The nanobody covered a mostly helical surface on the C-terminal domain of rat glutathione S-transferase alpha-5. Exposed leucines and tyrosines formed a hydrophobic patch there, bordered by charged residues and a loop near the end of the chain.

Target sequence: DMKERALIDMYAEGVADLELMVLYYPYMPPGEKEASLAKIKDKARNRYFPAYEKVLKSHGQDYLVGNKLSRADVSLVELLYHVEEMDPGIVDNFPLLKALRTRVSNLPTVKKFLQPGSQRKPF

Starting nanobody sequence: EVQLVESGGGLVQPGRSLTLSCAASGFTDRIYFTGWYRQAPGKQRELVAAIYRSATRPADSVKGRFTISRDNAKNSIYLQMNSLRPEDTALYYCAAGGYGGRDFDYWGQGTQVTVSS

All structures and binding outcomes here were computed, and none was measured at the bench. Residues were numbered sequentially along each chain, not by an antibody scheme, and every substitution was in the binder.

## Round 1

Y52→N + Y99→M replaced two tyrosines. Y52 in CDR2 lay against target A16, E19, L20 and L23, while Y99 in CDR3 had no steady contact. The predicted verdict was strongly destabilizing for binding, and the starting design was kept. The variant could not be placed reliably. Losing the broad ring at 52 was a plausible cause, though the substitutions were not separated.

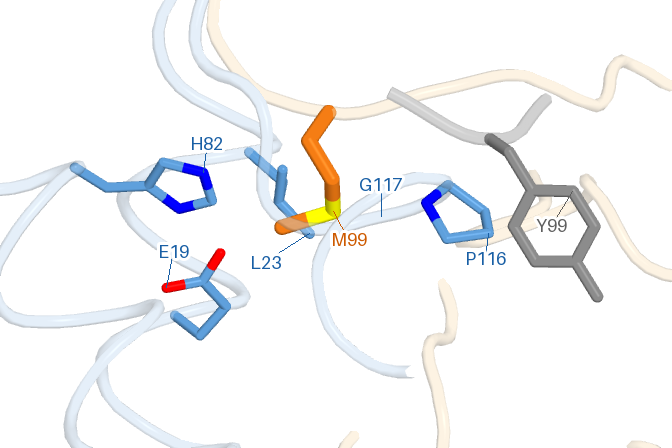
Y99→M, with the old side chain in gray, the new one in orange and target residues, including E19, L23 and H82, in blue. Here and below, any dashes link polar atoms that lie close in one sampled model; the text goes by what most predictions agree on, which may be fewer bonds.

## Round 2

R57→E + R102→L changed two arginines. R57 in CDR2 rested on target L20 and Y24. R102 in CDR3 touched target L23, made a backbone hydrogen bond to Y27 and formed a salt bridge with E85. Due to this pair, the modelled interaction was severely undermined, and neither was retained. No dependable pose emerged. Leucine could not have kept the salt bridge, and glutamate may have suited the hydrophobic patch poorly.

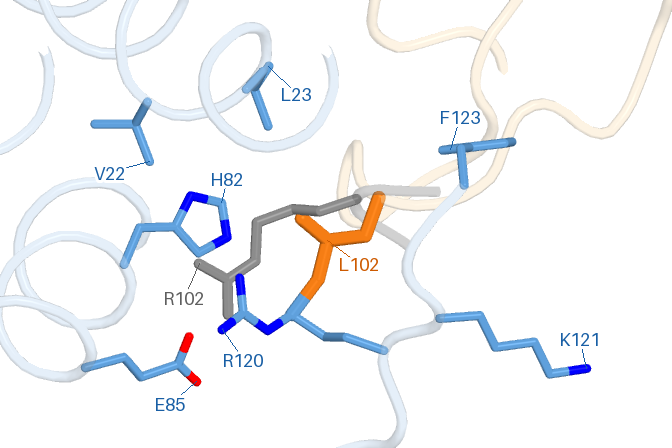
R102→L beside target L23, H82 and E85.

## Round 3

Y52→H + T56→Q + R102→W altered the ring lying on the target helix, a CDR2 threonine that grazed target L20, and the arginine paired with target E85. The variant's predicted grip loosened sharply, and it was dropped. Its placement was uncertain, but disturbing two well-connected residues at once was a likely cost.

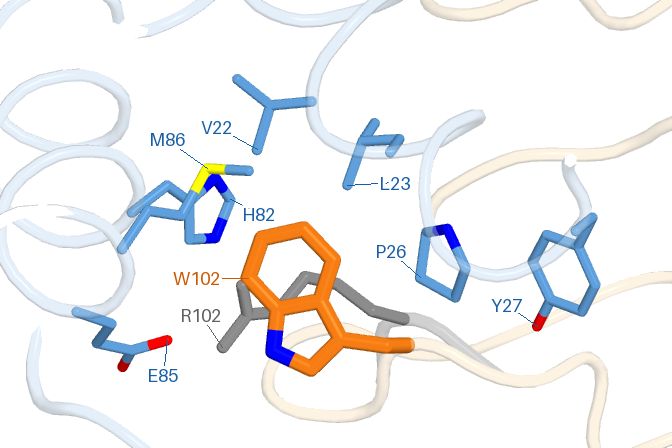
R102→W near target L23, Y27, H82 and E85.

## Round 4

R57→V + G100→P + R102→Q involved both of those arginines, with their contacts around target Y24 and E85, plus a CDR3 glycine without a steady partner. This binder was computed to be a far weaker hit than the starting design, which stayed. No trustworthy pose was available to explain it. Shorter side chains, lost charge or a stiffened loop could each have contributed.

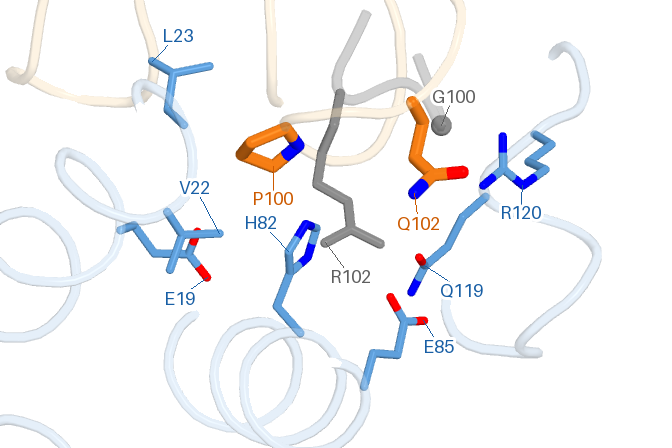
R102→Q and G100→P with target L23, H82, E85 and R120.

## Round 5

G100→Y alone put an aromatic ring where glycine had made no lasting contact. Where this substitution was made, predicted affinity climbed, giving a new best design so far. Y100 packed against target H82 and P122 and formed a backbone-to-backbone hydrogen bond with target K121. These gains apparently outweighed two losses: the hydrogen bond from binder R53 to target S75, and the salt bridge from binder R102 to target E85.

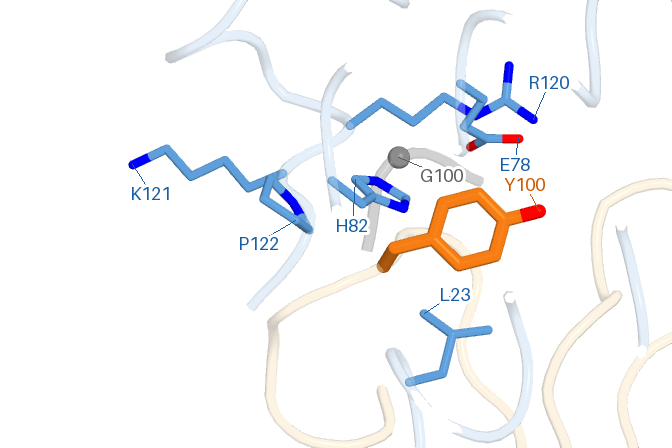
G100→Y among target H82, K121 and P122.

## Round 6

Y32→A + R57→L was made on the Y100 design. Y32 in CDR1, initially against target L23, now had no steady contact, while R57 still lay on target L20 and Y24. The change was predicted to be heavily destabilizing for binding and was set aside. L57 kept both partners, but the pose shifted: binder F33, L47 and A50 lost their packing on target L20, Y27 and Y24, respectively. That wider loosening probably explained the result.

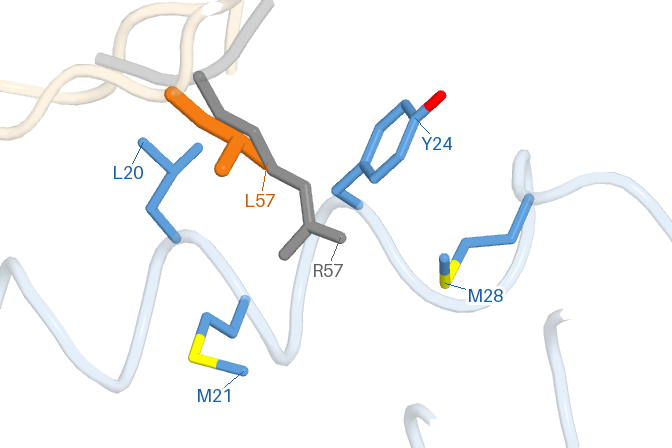
R57→L next to target L20, M21 and Y24.

## Round 7

R57→L + Y100→G + D105→Q changed the arginine on target L20 and Y24, removed the ring from target H82 and P122, and neutralized a CDR3 aspartate with no regular contact. Due to these substitutions, the computed interaction was greatly undermined, so the Y100 design stood. The variant had no reliable pose, and the cost could not be assigned to any one change.

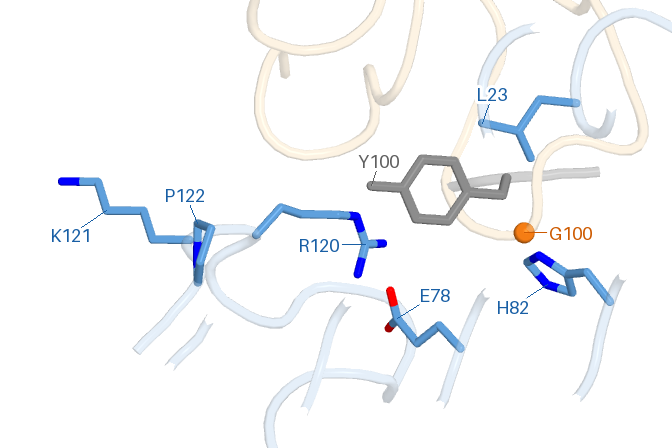
Y100→G with target H82, K121 and P122.

## Round 8

Y32→A + G97→A + Y100→G again took the ring off target H82 and P122, this time alongside alanines at two positions lacking steady contact. The variant's predicted grip tightened, and it became the best design so far. G100 only brushed target R120 and K121, but binder R102 now packed on target H82 and recovered its salt bridge with E85. Neither alanine engaged the target, so they may have acted through loop shape, helping the arginine settle.

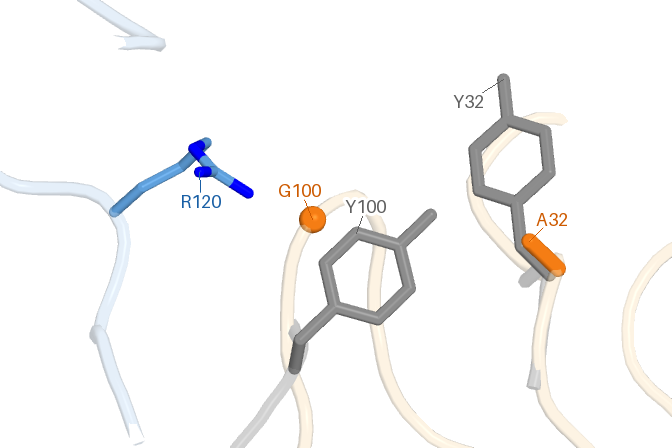
Y100→G and Y32→A, shown with target R120.

## Round 9

D29→F + R57→L replaced a CDR1 aspartate that had no stable contact and the arginine over target L20 and Y24. This binder was a stronger predicted hit than the best design so far, and both substitutions were carried forward. L57 packed on target M21 as well as L20 and Y24, while F29 found no steady partner. Leucine plausibly suited this nonpolar surface. However, it had also appeared in two much poorer variants, so any benefit seemed to depend on context, and an indirect contribution from F29 remained possible.

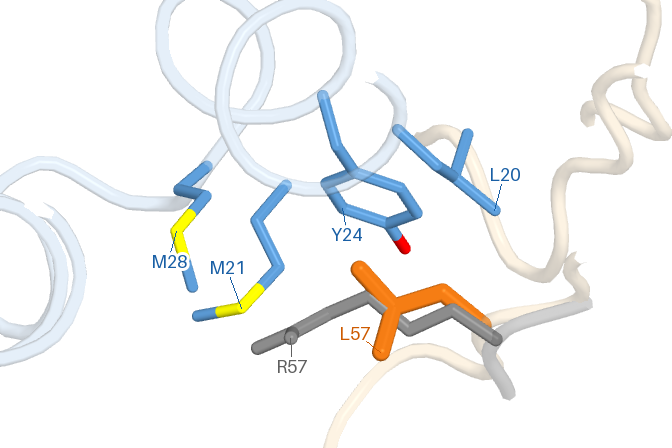
R57→L against target L20, M21 and Y24.

## Round 10

G98→L + G100→P replaced two CDR3 glycines. G98 had no consistent contact, whereas G100 now shared a backbone hydrogen bond with target R120. The computed verdict was strongly destabilizing for binding, and the pair was discarded. No pose was convincing. Proline lacks an amide hydrogen and restricts the backbone, so it may have disrupted that bond, while leucine may have distorted the loop.

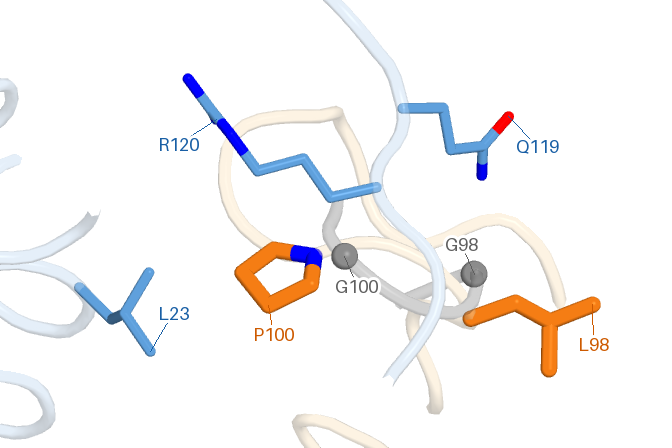
G100→P and G98→L near target L23, Q119 and R120.

## Round 11

P58→E + Y99→T + G101→N changed residues with only glancing contacts: P58 with target Y24, Y99 with target Q119 through P122, and G101 with target Q119. The modelled interaction was essentially undisturbed, and the best design so far was unchanged. E58 still grazed target Y24, T99 grazed target R120, and N101 had no steady contact. Binder A59 lost its backbone hydrogen bond to target Y24. These peripheral contacts seemed to matter little, unless opposing effects cancelled.

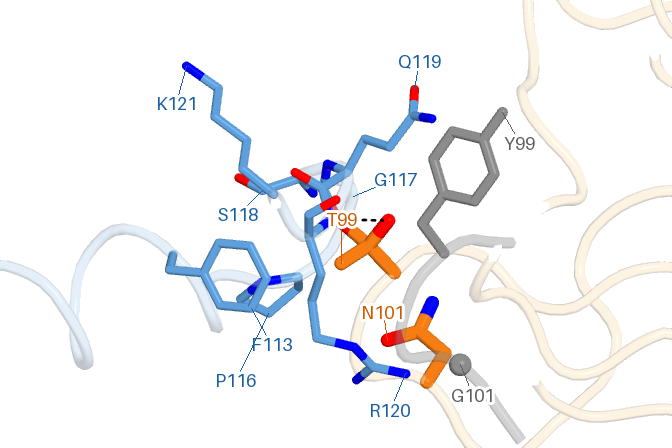
Y99→T and G101→N beside target Q119, R120 and K121.

## Round 12

Y52→H + L57→K + R102→L altered the two CDR2 residues spread over the target helix from A16 to Y24, and the arginine holding target L23, Y27, H82 and E85. The expected grip loosened drastically, and the variant was not kept. It could not be positioned with confidence. Reduced packing, a charge on the hydrophobic patch and a missing salt bridge were all candidate causes.

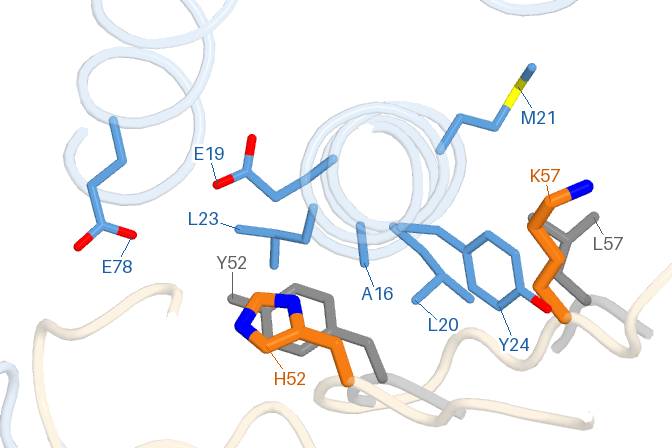
Y52→H and L57→K with target A16, L20, M21 and Y24.

## Round 13

Y52→H alone changed the ring that covered target A16, E19, L20 and L23. This binder was predicted to be a far weaker hit than the best design so far, so tyrosine stayed. H52 kept only the contact with target L23. The smaller, more polar ring apparently could not span the helix face, which may also have contributed in rounds 3 and 12.

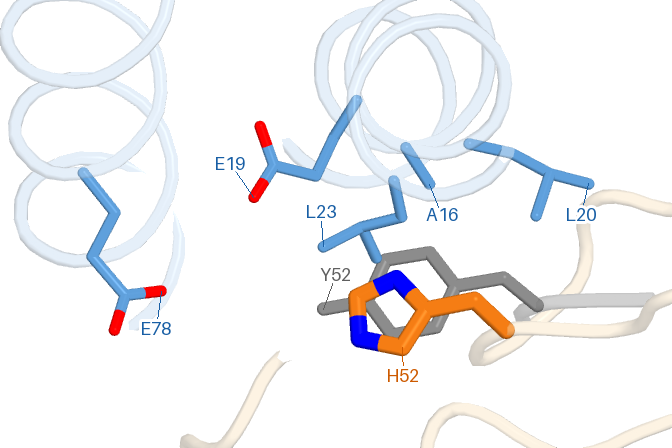
Y52→H over target A16, E19, L20 and L23.

## Round 14

L57→V + A59→L + D103→Y spanned CDR2 and CDR3. L57 sat on target L20, M21 and Y24, A59 made a backbone hydrogen bond to target Y24, and D103 skimmed target Y27. With these changes, predicted affinity slipped a long way, and none was adopted. No reliable pose showed why. Valine's shorter reach or crowding by the two larger residues could have been responsible.

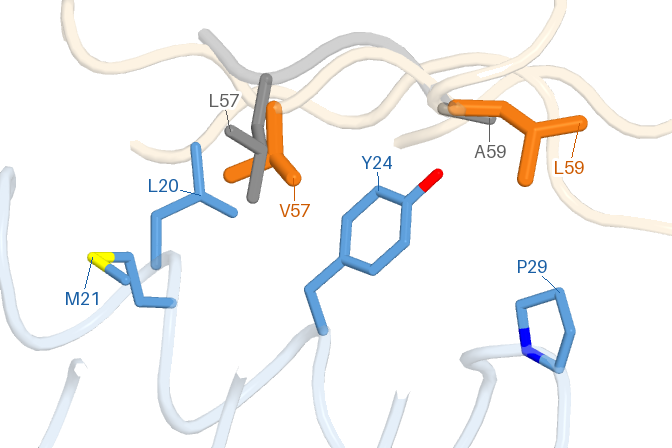
L57→V and A59→L near target L20, M21, Y24 and P29.

## Round 15

G98→D introduced a charge at a glycine with no steady target contact. The prediction was sharply destabilizing for binding, and glycine was retained. D98 merely brushed target Y27, but the binder moved. Its F33 gained packing and its Y37 a hydrogen bond, both with target Y24. Meanwhile, binder L47 lost its backbone bond to target Y24 and its packing on Y27, and binder A50 came off target Y24. A side chain here may have reshaped CDR3 and displaced the interface.

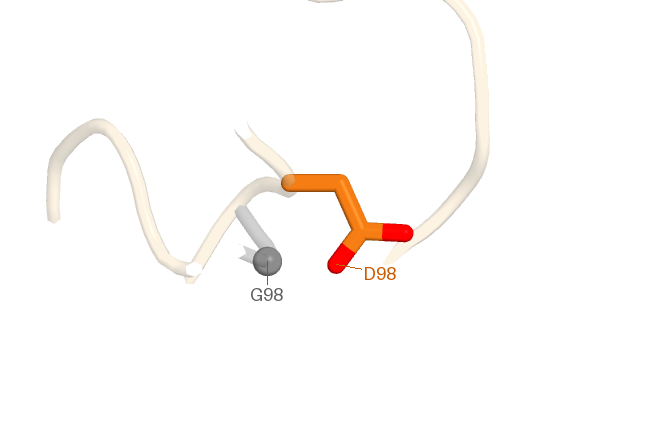
G98→D, with no target residue near enough to be drawn.

## Round 16

G98→Q placed a neutral side chain at the same non-contacting position. Due to this substitution, the predicted interaction was badly undermined, and the variant was dropped. Q98 found no steady partner, and the pose shifted again. Binder L47 lost its backbone bond to target Y24, while binder A50 and R102 lost packing on target Y24 and L23, respectively. Charge alone therefore seemed an unlikely explanation, and the loop probably needed glycine's small size or backbone freedom.

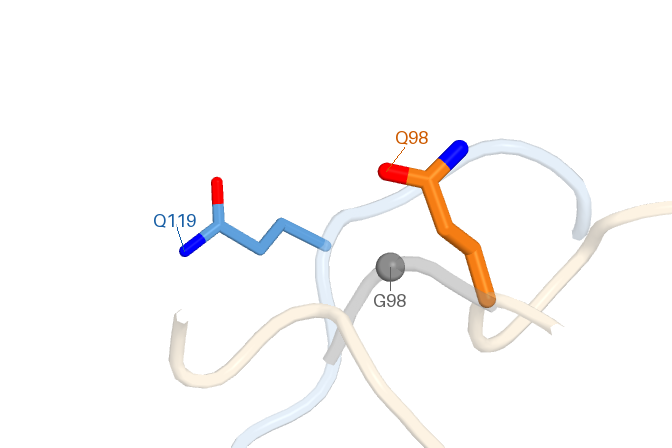
G98→Q with target Q119.

## What the predictions favored

The best design overall came from round 9 and was predicted to bind far better than the start, with a confidently modelled interface. It carried D29→F + Y32→A + R57→L + G97→A.

Final nanobody sequence: EVQLVESGGGLVQPGRSLTLSCAASGFTFRIAFTGWYRQAPGKQRELVAAIYRSATLPADSVKGRFTISRDNAKNSIYLQMNSLRPEDTALYYCAAAGYGGRDFDYWGQGTQVTVSS

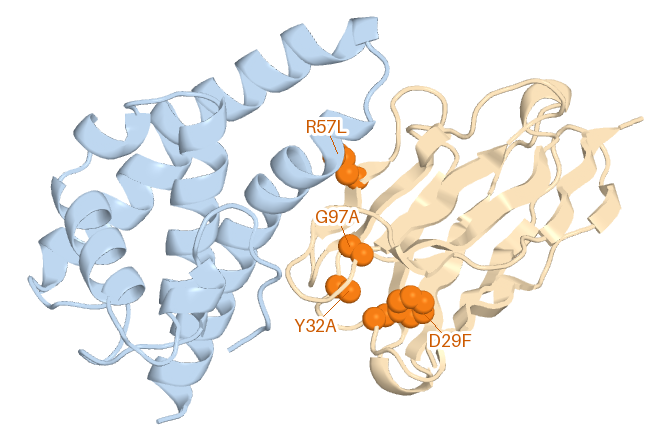
The whole final complex, with the target in pale blue, the binder in pale orange and side chains that differ from the start as orange spheres.

The predictions favored aromatic and nonpolar cover for target L20, M21, L23, Y24 and Y27. Tyrosine at binder position 52 had the clearest support. Leucine fitted at 57 in the final background, and binder F33, L47, A50 and F104, none of them varied, extended the packing. At the polar edge, arginine at binder 102 paired with target H82 and E85. Every variant lacking it fared much worse, although each carried other substitutions.

Loop shape appeared to matter too. Binder position 98 favored glycine, and 100 accepted glycine or tyrosine depending on context, each able to bond through its backbone to the target loop. Binder F29, A32 and A97 accompanied improvements without steady contacts, and their separate contributions remained unknown. The predictions argued against shrinking the ring at 52 or adding a side chain at 98 and, less certainly, against proline at 100, replacing the arginine at 102, or glutamate, lysine or valine at 57.